# A minibinder interface with a DUF4197 domain-containing protein

## The starting design

The starting design was a 70-residue helical minibinder, modelled against a DUF4197 domain-containing protein from Oceanospirillaceae. All structures and binding outcomes described here were computed, and none was measured.

Target sequence: MRFFTLLATLILTLPAHAELTKSQVERWVASLEPVQHWIEENQDKVNKQDLMKPGKGGMSEMFSNALTELEKAGIADDFESVVKKQGYDSSEAWADDSGEITLAYLATTMEGKIPSRAAIEKQLGQVDASPLPAAQKNMMRNMLEGTLSMISEVENVPSGDKALIQPYIKKIEQQFGHAH

Starting binder sequence: MKKLLDLLEKYISGPKISLNVFIIFIFAIYSYIFSGDDELDEEYEDLLDALEENPDNSIEILAEFYERLS

Predicted structure:
């Protein structure tokens, strides 16, 4: 009994994380058009598909991997200038906000609808048993493992972040639909 | 985007969604953050149509789709 009480207290006190703020979300939403525009202008240096590749580490790792792709392309400093003009201290700060806000968006919009881990494990077995080429199997395995990681990340989104993101859902979705 | 979100609404409006719809949704959201391009709307609509018409081939359909993105 005492160990469970102490553990619960430590859990409640260890995450001294700032909850999402209105200004974090507003800054991030405002940053998306400049980021998308810069990516479009630099298509000759970075392949969009490399930025959008499925990975096995979940949403947070996917944004971190995108920054690594920009670094491999030799344009990471230029990208960092773009997000600094939007008020970020670094590309990593922008990526951290991107992950946190996207996870809060997903936790809110998909609440009560997240597939079971058992369903994903079953599909992993089907991929392994399939006649697909090895490269396609690896990509599908990474995507499904990324989905498992994403489920864990979504489950850890604080209720305060879900409440805070609620009024921004439509603004975020509007950024997905602007035509250039 | 708006077309994809409208299309996905019929799949996600119920109490549960399929694993394939969930996967499409999370990776589409991520992709749109970097793209902002209407081209993705048609690609994802074609994917959803193919999965609905060929439910027994979903692994091959998904693998081919995401290989084209890579």
């Amino acid at each position: 009994m005492r160990f469970f009480t102490l553990l619960a207290t430590l859990i409640l006190t260890l995450p001294a994380h700032a909850e999402l703020t209105k200004s974090q979300v507003e800054r991030w939403v405002a940053s998306l058009e400049p980021v998308q525009h810069w990516i479009e202008e630099n298509q000759d240096k970075v392949n969009k598909q490399d930025l959008m590749k499925p990975g096995k580490g979940g949403m947070s790792e996917m944004f971190s991997n995108a920054l690594t792709e920009l670094e491999k392309a030799g344009i990471a400093d230029d990208f960092e200038s773009v997000v600094k003009k939007q008020g970020y201290d670094s590309s990593e700060a922008w990526a951290d906000d991107s992950g946190e806000i996207t996870l809060a968006y997903l936790a809110t919009t998909m609440e009560g609808k997240i597939p079971s881990r058992a369903a994903i494990e079953k599909q992993l077995g089907q991929v392994d048993a399939s006649p697909l080429p090895a490269a396609q199997k690896n990509m599908m395995r990474n995507m499904l493992e990324g989905t498992l990681s994403m489920i864990s990340e979504v489950e850890n989104v604080p209720s305060g972040d879900k409440a805070l993101i609620q009024p921004y859902i439509k603004k975020i979705e509007q950024q997905f639909g602007h035509a250039h | 985007m708006k077309k994809l979100l409208d299309l996905l609404e019929k799949y996600i409006s119920g109490p549960k969604i399929s694993l394939n719809v969930f996967i499409i949704f999370i990776f589409a959201i991520y992709s749109y953050i970097f793209s902002g391009d209407d081209e993705l709307d048609e690609e994802y609509e074609d994917l959803l149509d193919a999965l609905e018409e060929n439910p027994d081939n979903s692994i091959e359909i998904l693998a081919e789709f995401y290989e084209r993105l890579s």

Binder helix 2 lay along a largely hydrophobic surface. At one end, binder L19 and F22 met target P115, and at the other, binder Y30, I33 and F34 gathered around target F63. Helix 1 ran past target E173, M110 and K113, while helix 4 rested on the target stretch from Q123 to M143.

Each variant was made from the current lead, meaning the best design up to that point, and compared with it. Substitutions always refer to the binder.

## The edge at target F176 and E173

A28Y, in helix 2, scored far below the starting design and was not kept. The alanine had made no stable target contact, whereas the tyrosine formed a hydrogen bond to the backbone of target F176. However, binder Y30 lost its packing against target M59 and F63. Accommodating the large ring may have shifted the helix, trading hydrophobic burial for a polar contact.

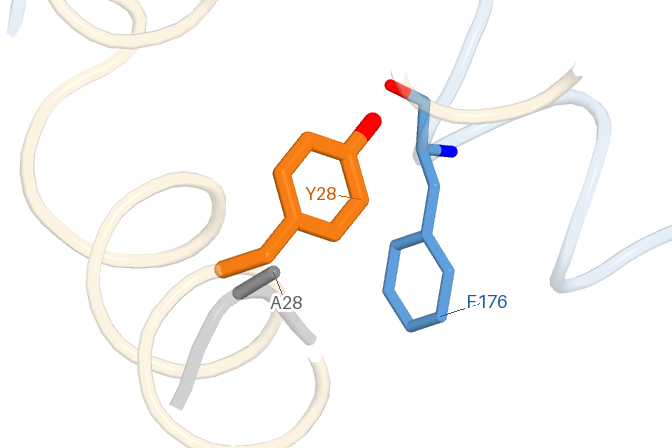
A28Y beside target F176, with the old side chain in gray, the new one in orange and target residues in blue. Throughout, dashed lines are the polar contacts of just the one model drawn; a bond that most other predictions lack is treated as absent in the text.

E9K, in helix 1, was expected to enhance affinity and became the current lead. The glutamate had no lasting contact with the target, but the lysine lay against target E173 and formed a salt bridge with it. Replacing a like charge with an opposite one probably suited this acidic spot. Binder S13 also gained a backbone hydrogen bond to target K113, although binder I26 and Y30 lost contact with target L106 and M59, respectively.

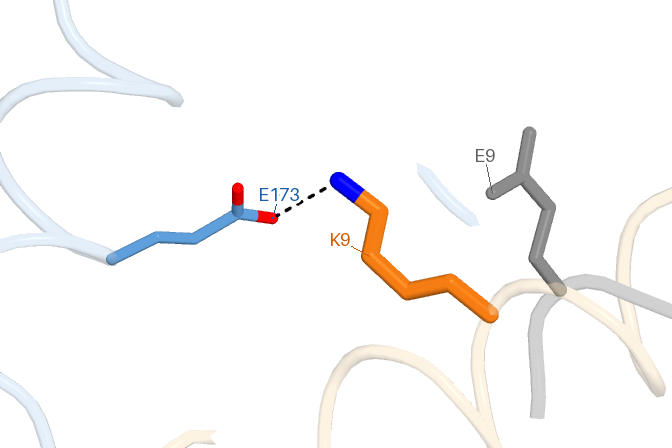
E9K with target E173.

## Helix 2 and the segments before it

S13G+F25L scored level with the current lead and was set aside. In helix 1, the glycine gave up the backbone hydrogen bond to target K113. In helix 2, the phenylalanine had covered target Y105, L106 and M110, of which the smaller leucine retained only M110. The salt bridge from binder K9 also disappeared. New packing of binder L4 and L8 on target F176, and of binder I12 on target T109, may have offset these losses.

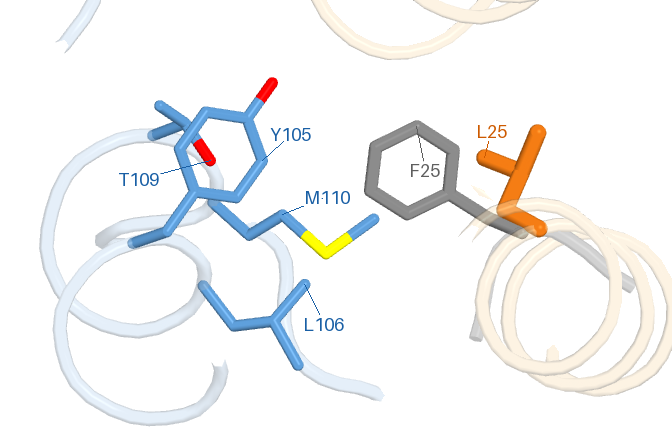
F25L with target Y105, L106, T109 and M110.

S18T+L19Y left the modelled interface about as good as before, and neither substitution was retained. Loop position 18 went from grazing target P115 to having no persistent contact. At the start of helix 2, the tyrosine kept the leucine's contacts with target I120 and Q123 but exchanged P115 for L144. Binder I12 and I23 gained packing, while binder N20 lost its hydrogen bond to target Q123 and binder F27 left target M143. The contacts seemed to have been redistributed without net benefit.

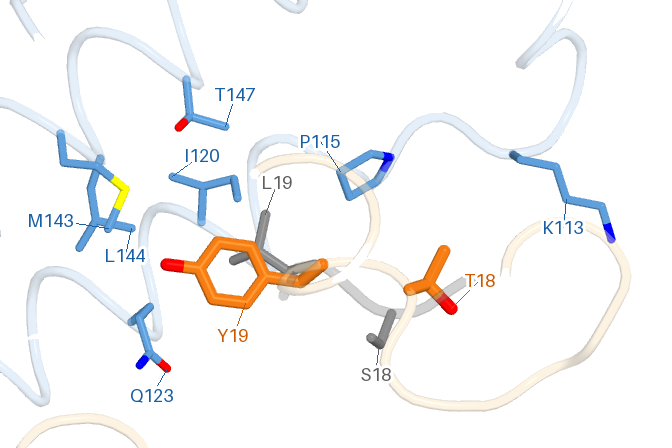
S18T+L19Y among target residues including P115, I120, Q123 and L144.

K2Y, near the binder's N-terminus, was not expected to alter affinity appreciably, so the current lead stood. The lysine had only brushed target F176, whereas the ring lay against both F176 and G177. Packing at the end of a helix may have been too peripheral to matter.

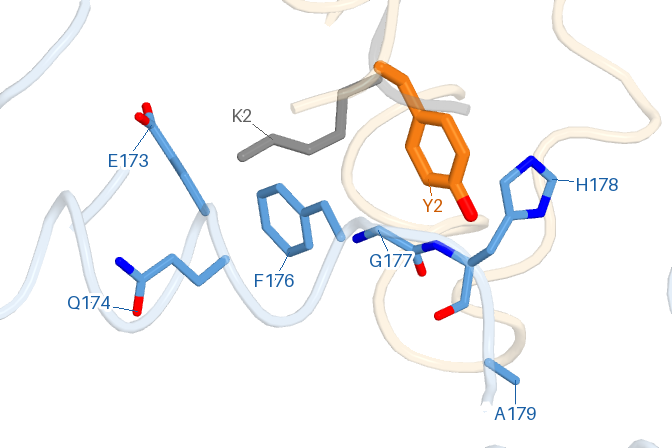
K2Y near target F176 and G177.

I26Y, in the middle of helix 2, scored about the same as the current lead and was dropped. The isoleucine had touched target M150. The tyrosine also reached target M59, L106 and T147, forming a hydrogen bond with the threonine, and binder I12, F22 and Y30 gained contacts too. The site evidently had room for a ring, but the contacts did not explain why filling it brought no advantage.

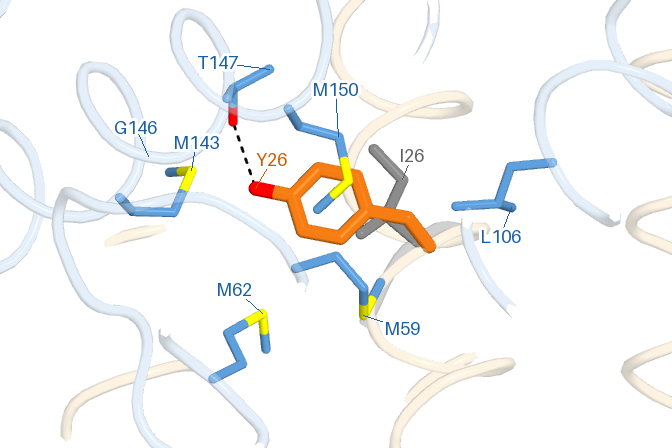
I26Y surrounded by target residues including M59, L106, T147 and M150.

With I23V, also in helix 2, the modelled interface neither improved nor deteriorated, and the isoleucine stayed. Both side chains packed against target M143. Valine is likewise branched and hydrophobic, and the one carbon it lacks appeared dispensable here.

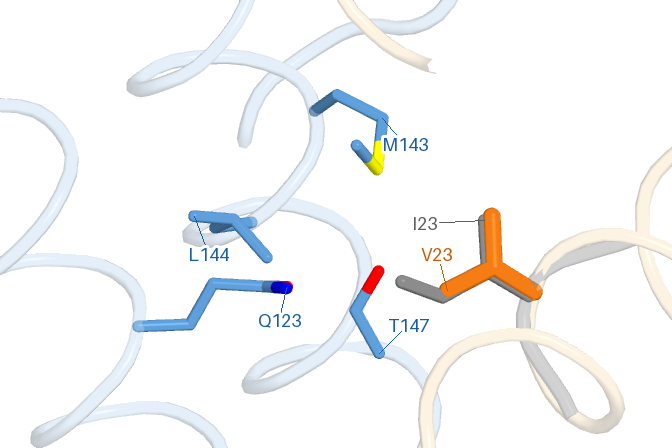
I23V with target M143 and nearby Q123, L144 and T147.

## The rim around target M52, K53 and Q36

L40M, in helix 3, made little difference to predicted affinity and was not carried forward. The leucine had rested on target M52, which the more flexible methionine hardly reached. Elsewhere, binder I33 gained packing on target F176 and binder G36 formed a backbone hydrogen bond with target A179, while binder K9 lost its packing on target E173. These small shifts may have cancelled out.

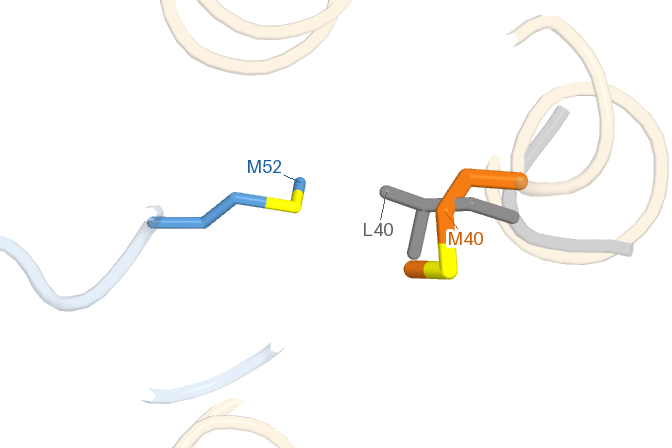
L40M beside target M52.

S70D, at the binder's C-terminus, scored on a par with the current lead, which remained in place. The serine had made only glancing contact with target K53 and M139, and the aspartate formed a salt bridge with K53. The charges were complementary, but an ion pair at a chain end, probably mobile and well hydrated, may contribute little.

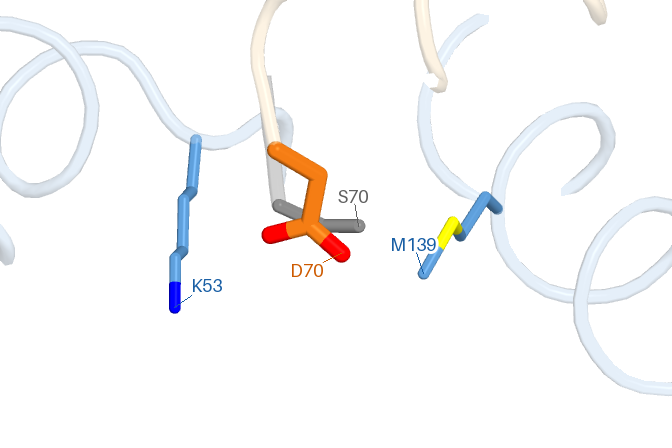
S70D with target K53 and M139.

Y32S, late in helix 2, was predicted to leave affinity essentially unchanged and was not adopted. The serine preserved both the backbone hydrogen bond to target Q36 and the contact with target F176, although binder K9 lost its packing on target E173. A backbone hydrogen bond does not require a particular side chain, which may explain why the ring was expendable.

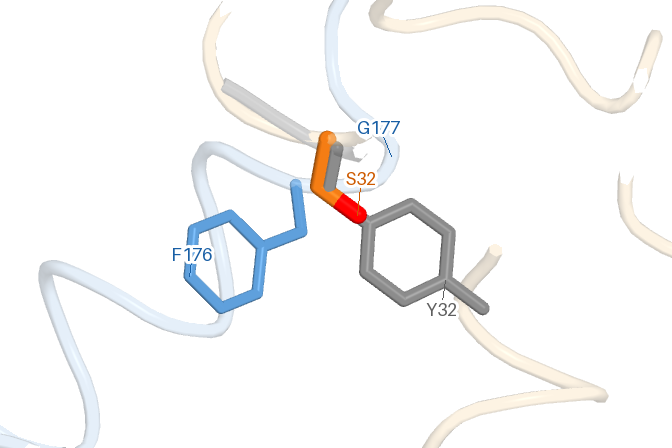
Y32S next to target F176 and G177.

## The pocket at target W94 and the helix 4 face

The modelled interface improved with F34M+L62Q, which became the current lead. At the end of helix 2, the phenylalanine had contacted target I39, F63, A66 and W94. The methionine kept F63 and W94, gave up the others and added M52. In helix 4, the glutamine lay against target M140 as the leucine had.

Binder Y30 regained target M59 and binder I29 reached target L106, while binder K9 and L40 lost some packing. A flexible methionine may have let helix 2 settle better, but neither substitution was tested alone, so the gain belonged to the pair.

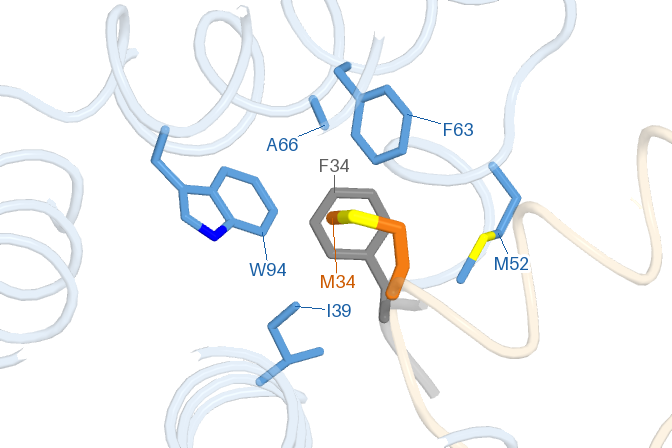
F34M with target I39, M52, F63, A66 and W94.

Y66F, in helix 4, scored much like the current lead and was left out. The phenylalanine maintained the tyrosine's packing against target M139 and M143 and added target P54. This suggested that the ring served this nonpolar patch and that the hydroxyl was unnecessary.

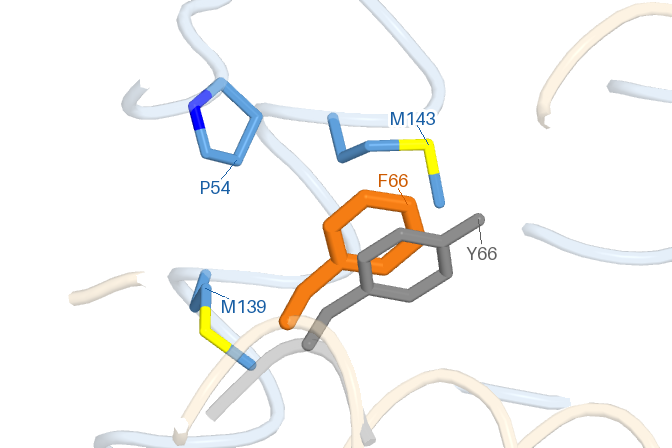
Y66F against target P54, M139 and M143.

## Contacts with target E173, Q136 and M52

L5H+K9Q, both in helix 1, was expected to reduce affinity sharply, and the current lead was retained. The histidine still lay against target E173 and F176 but was more polar than the leucine. The glutamine replaced the salt bridge to target E173 with a neutral hydrogen bond. Further away, binder S13 lost its hydrogen bond to target K113, and binder F25 and I29 lost target L106 and Y105, respectively. New contacts from binder L4, K16 and Y32 evidently did not compensate.

Weaker anchoring of helix 1 may have disturbed helix 2. The lost salt bridge alone was not an established cause, since the substitutions came together and S13G+F25L had lost it without penalty.

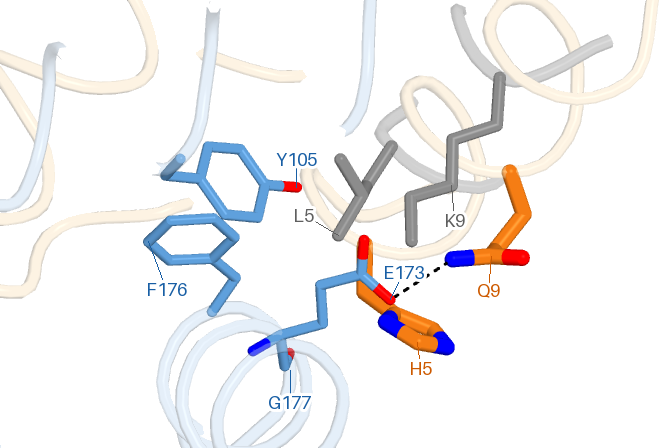
L5H+K9Q with target Y105, E173, F176 and G177.

E67N, in helix 4, gave no appreciable change in the modelled interface and was not kept. The shorter asparagine still touched target Q136 but lacked the glutamate's hydrogen bond to it, and binder A63 also lost contact with Q136. That hydrogen bond appeared to matter little, perhaps because water could replace it.

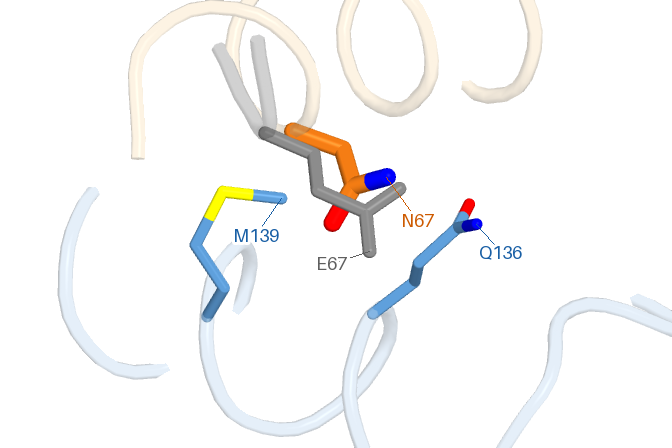
E67N near target Q136 and M139.

A28Y+S35T, both in helix 2, scored above the current lead and replaced it. Where the alanine had made no stable contact, the tyrosine now packed on target F176, without the backbone hydrogen bond seen earlier. The serine had only skimmed target Q36, K48 and M52, whereas the threonine, with its extra methyl group, packed on target L51 and M52. Binder K9, I26 and M34 gained packing on target E173, L106 and A66, respectively, and binder I17 lost target M110.

A28Y alone had scored far below the starting design, so its effect may have depended on T35 or on the substitutions adopted since. S35T was never tested alone, and the gain could not be assigned to either.

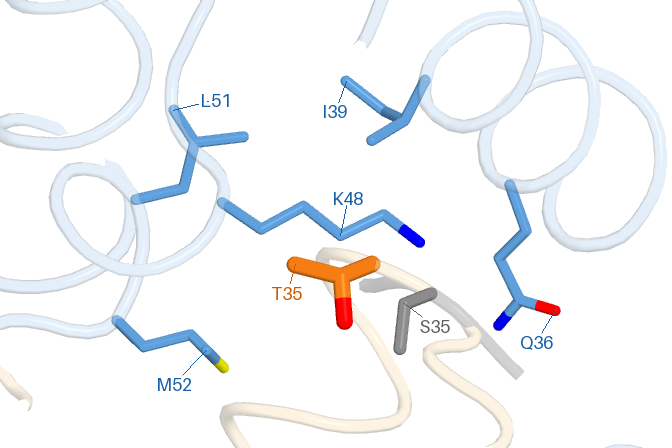
S35T with target Q36, I39, K48, L51 and M52.

## The resulting design

The best design overall carried E9K, A28Y, F34M, S35T and L62Q. It scored far above the starting design, and its interface was predicted with confidence.

Final binder sequence: MKKLLDLLKKYISGPKISLNVFIIFIFYIYSYIMTGDDELDEEYEDLLDALEENPDNSIEIQAEFYERLS

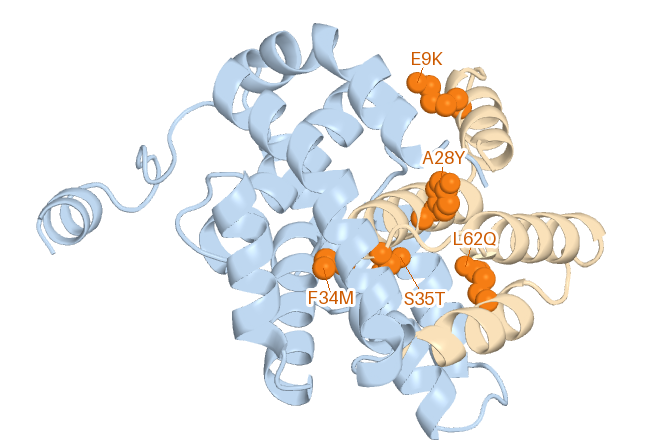
The whole final complex, with the target in pale blue, the binder in pale orange and the side chains that differ from the start as orange spheres.

## What the target wants from a binder

The predictions favored a largely hydrophobic helix 2, with binder L19, F22, F25, I26, F27, I29, Y30 and I33 spanning the target surface from P115 to F63. Several of these positions were never varied, so their importance was inferred from contacts. At the helix's far end, the favored combinations placed a flexible methionine at binder position 34 against target F63 and W94, and a threonine at 35 against target L51 and M52.

On helix 1, the predictions favored leucine at binder position 5 against target F176 and a positive charge at 9 opposite target E173. On helix 4, either aromatic ring tried at binder position 66 suited target M139 and M143, and glutamine was accommodated at 62.

The models argued against a glutamate facing target E173, against replacing binder L5 and K9 together with neutral polar residues, and against assuming that a large ring at binder position 28 fits in every context. Extra bulk at binder position 26 and added contacts at the chain ends brought no predicted gain.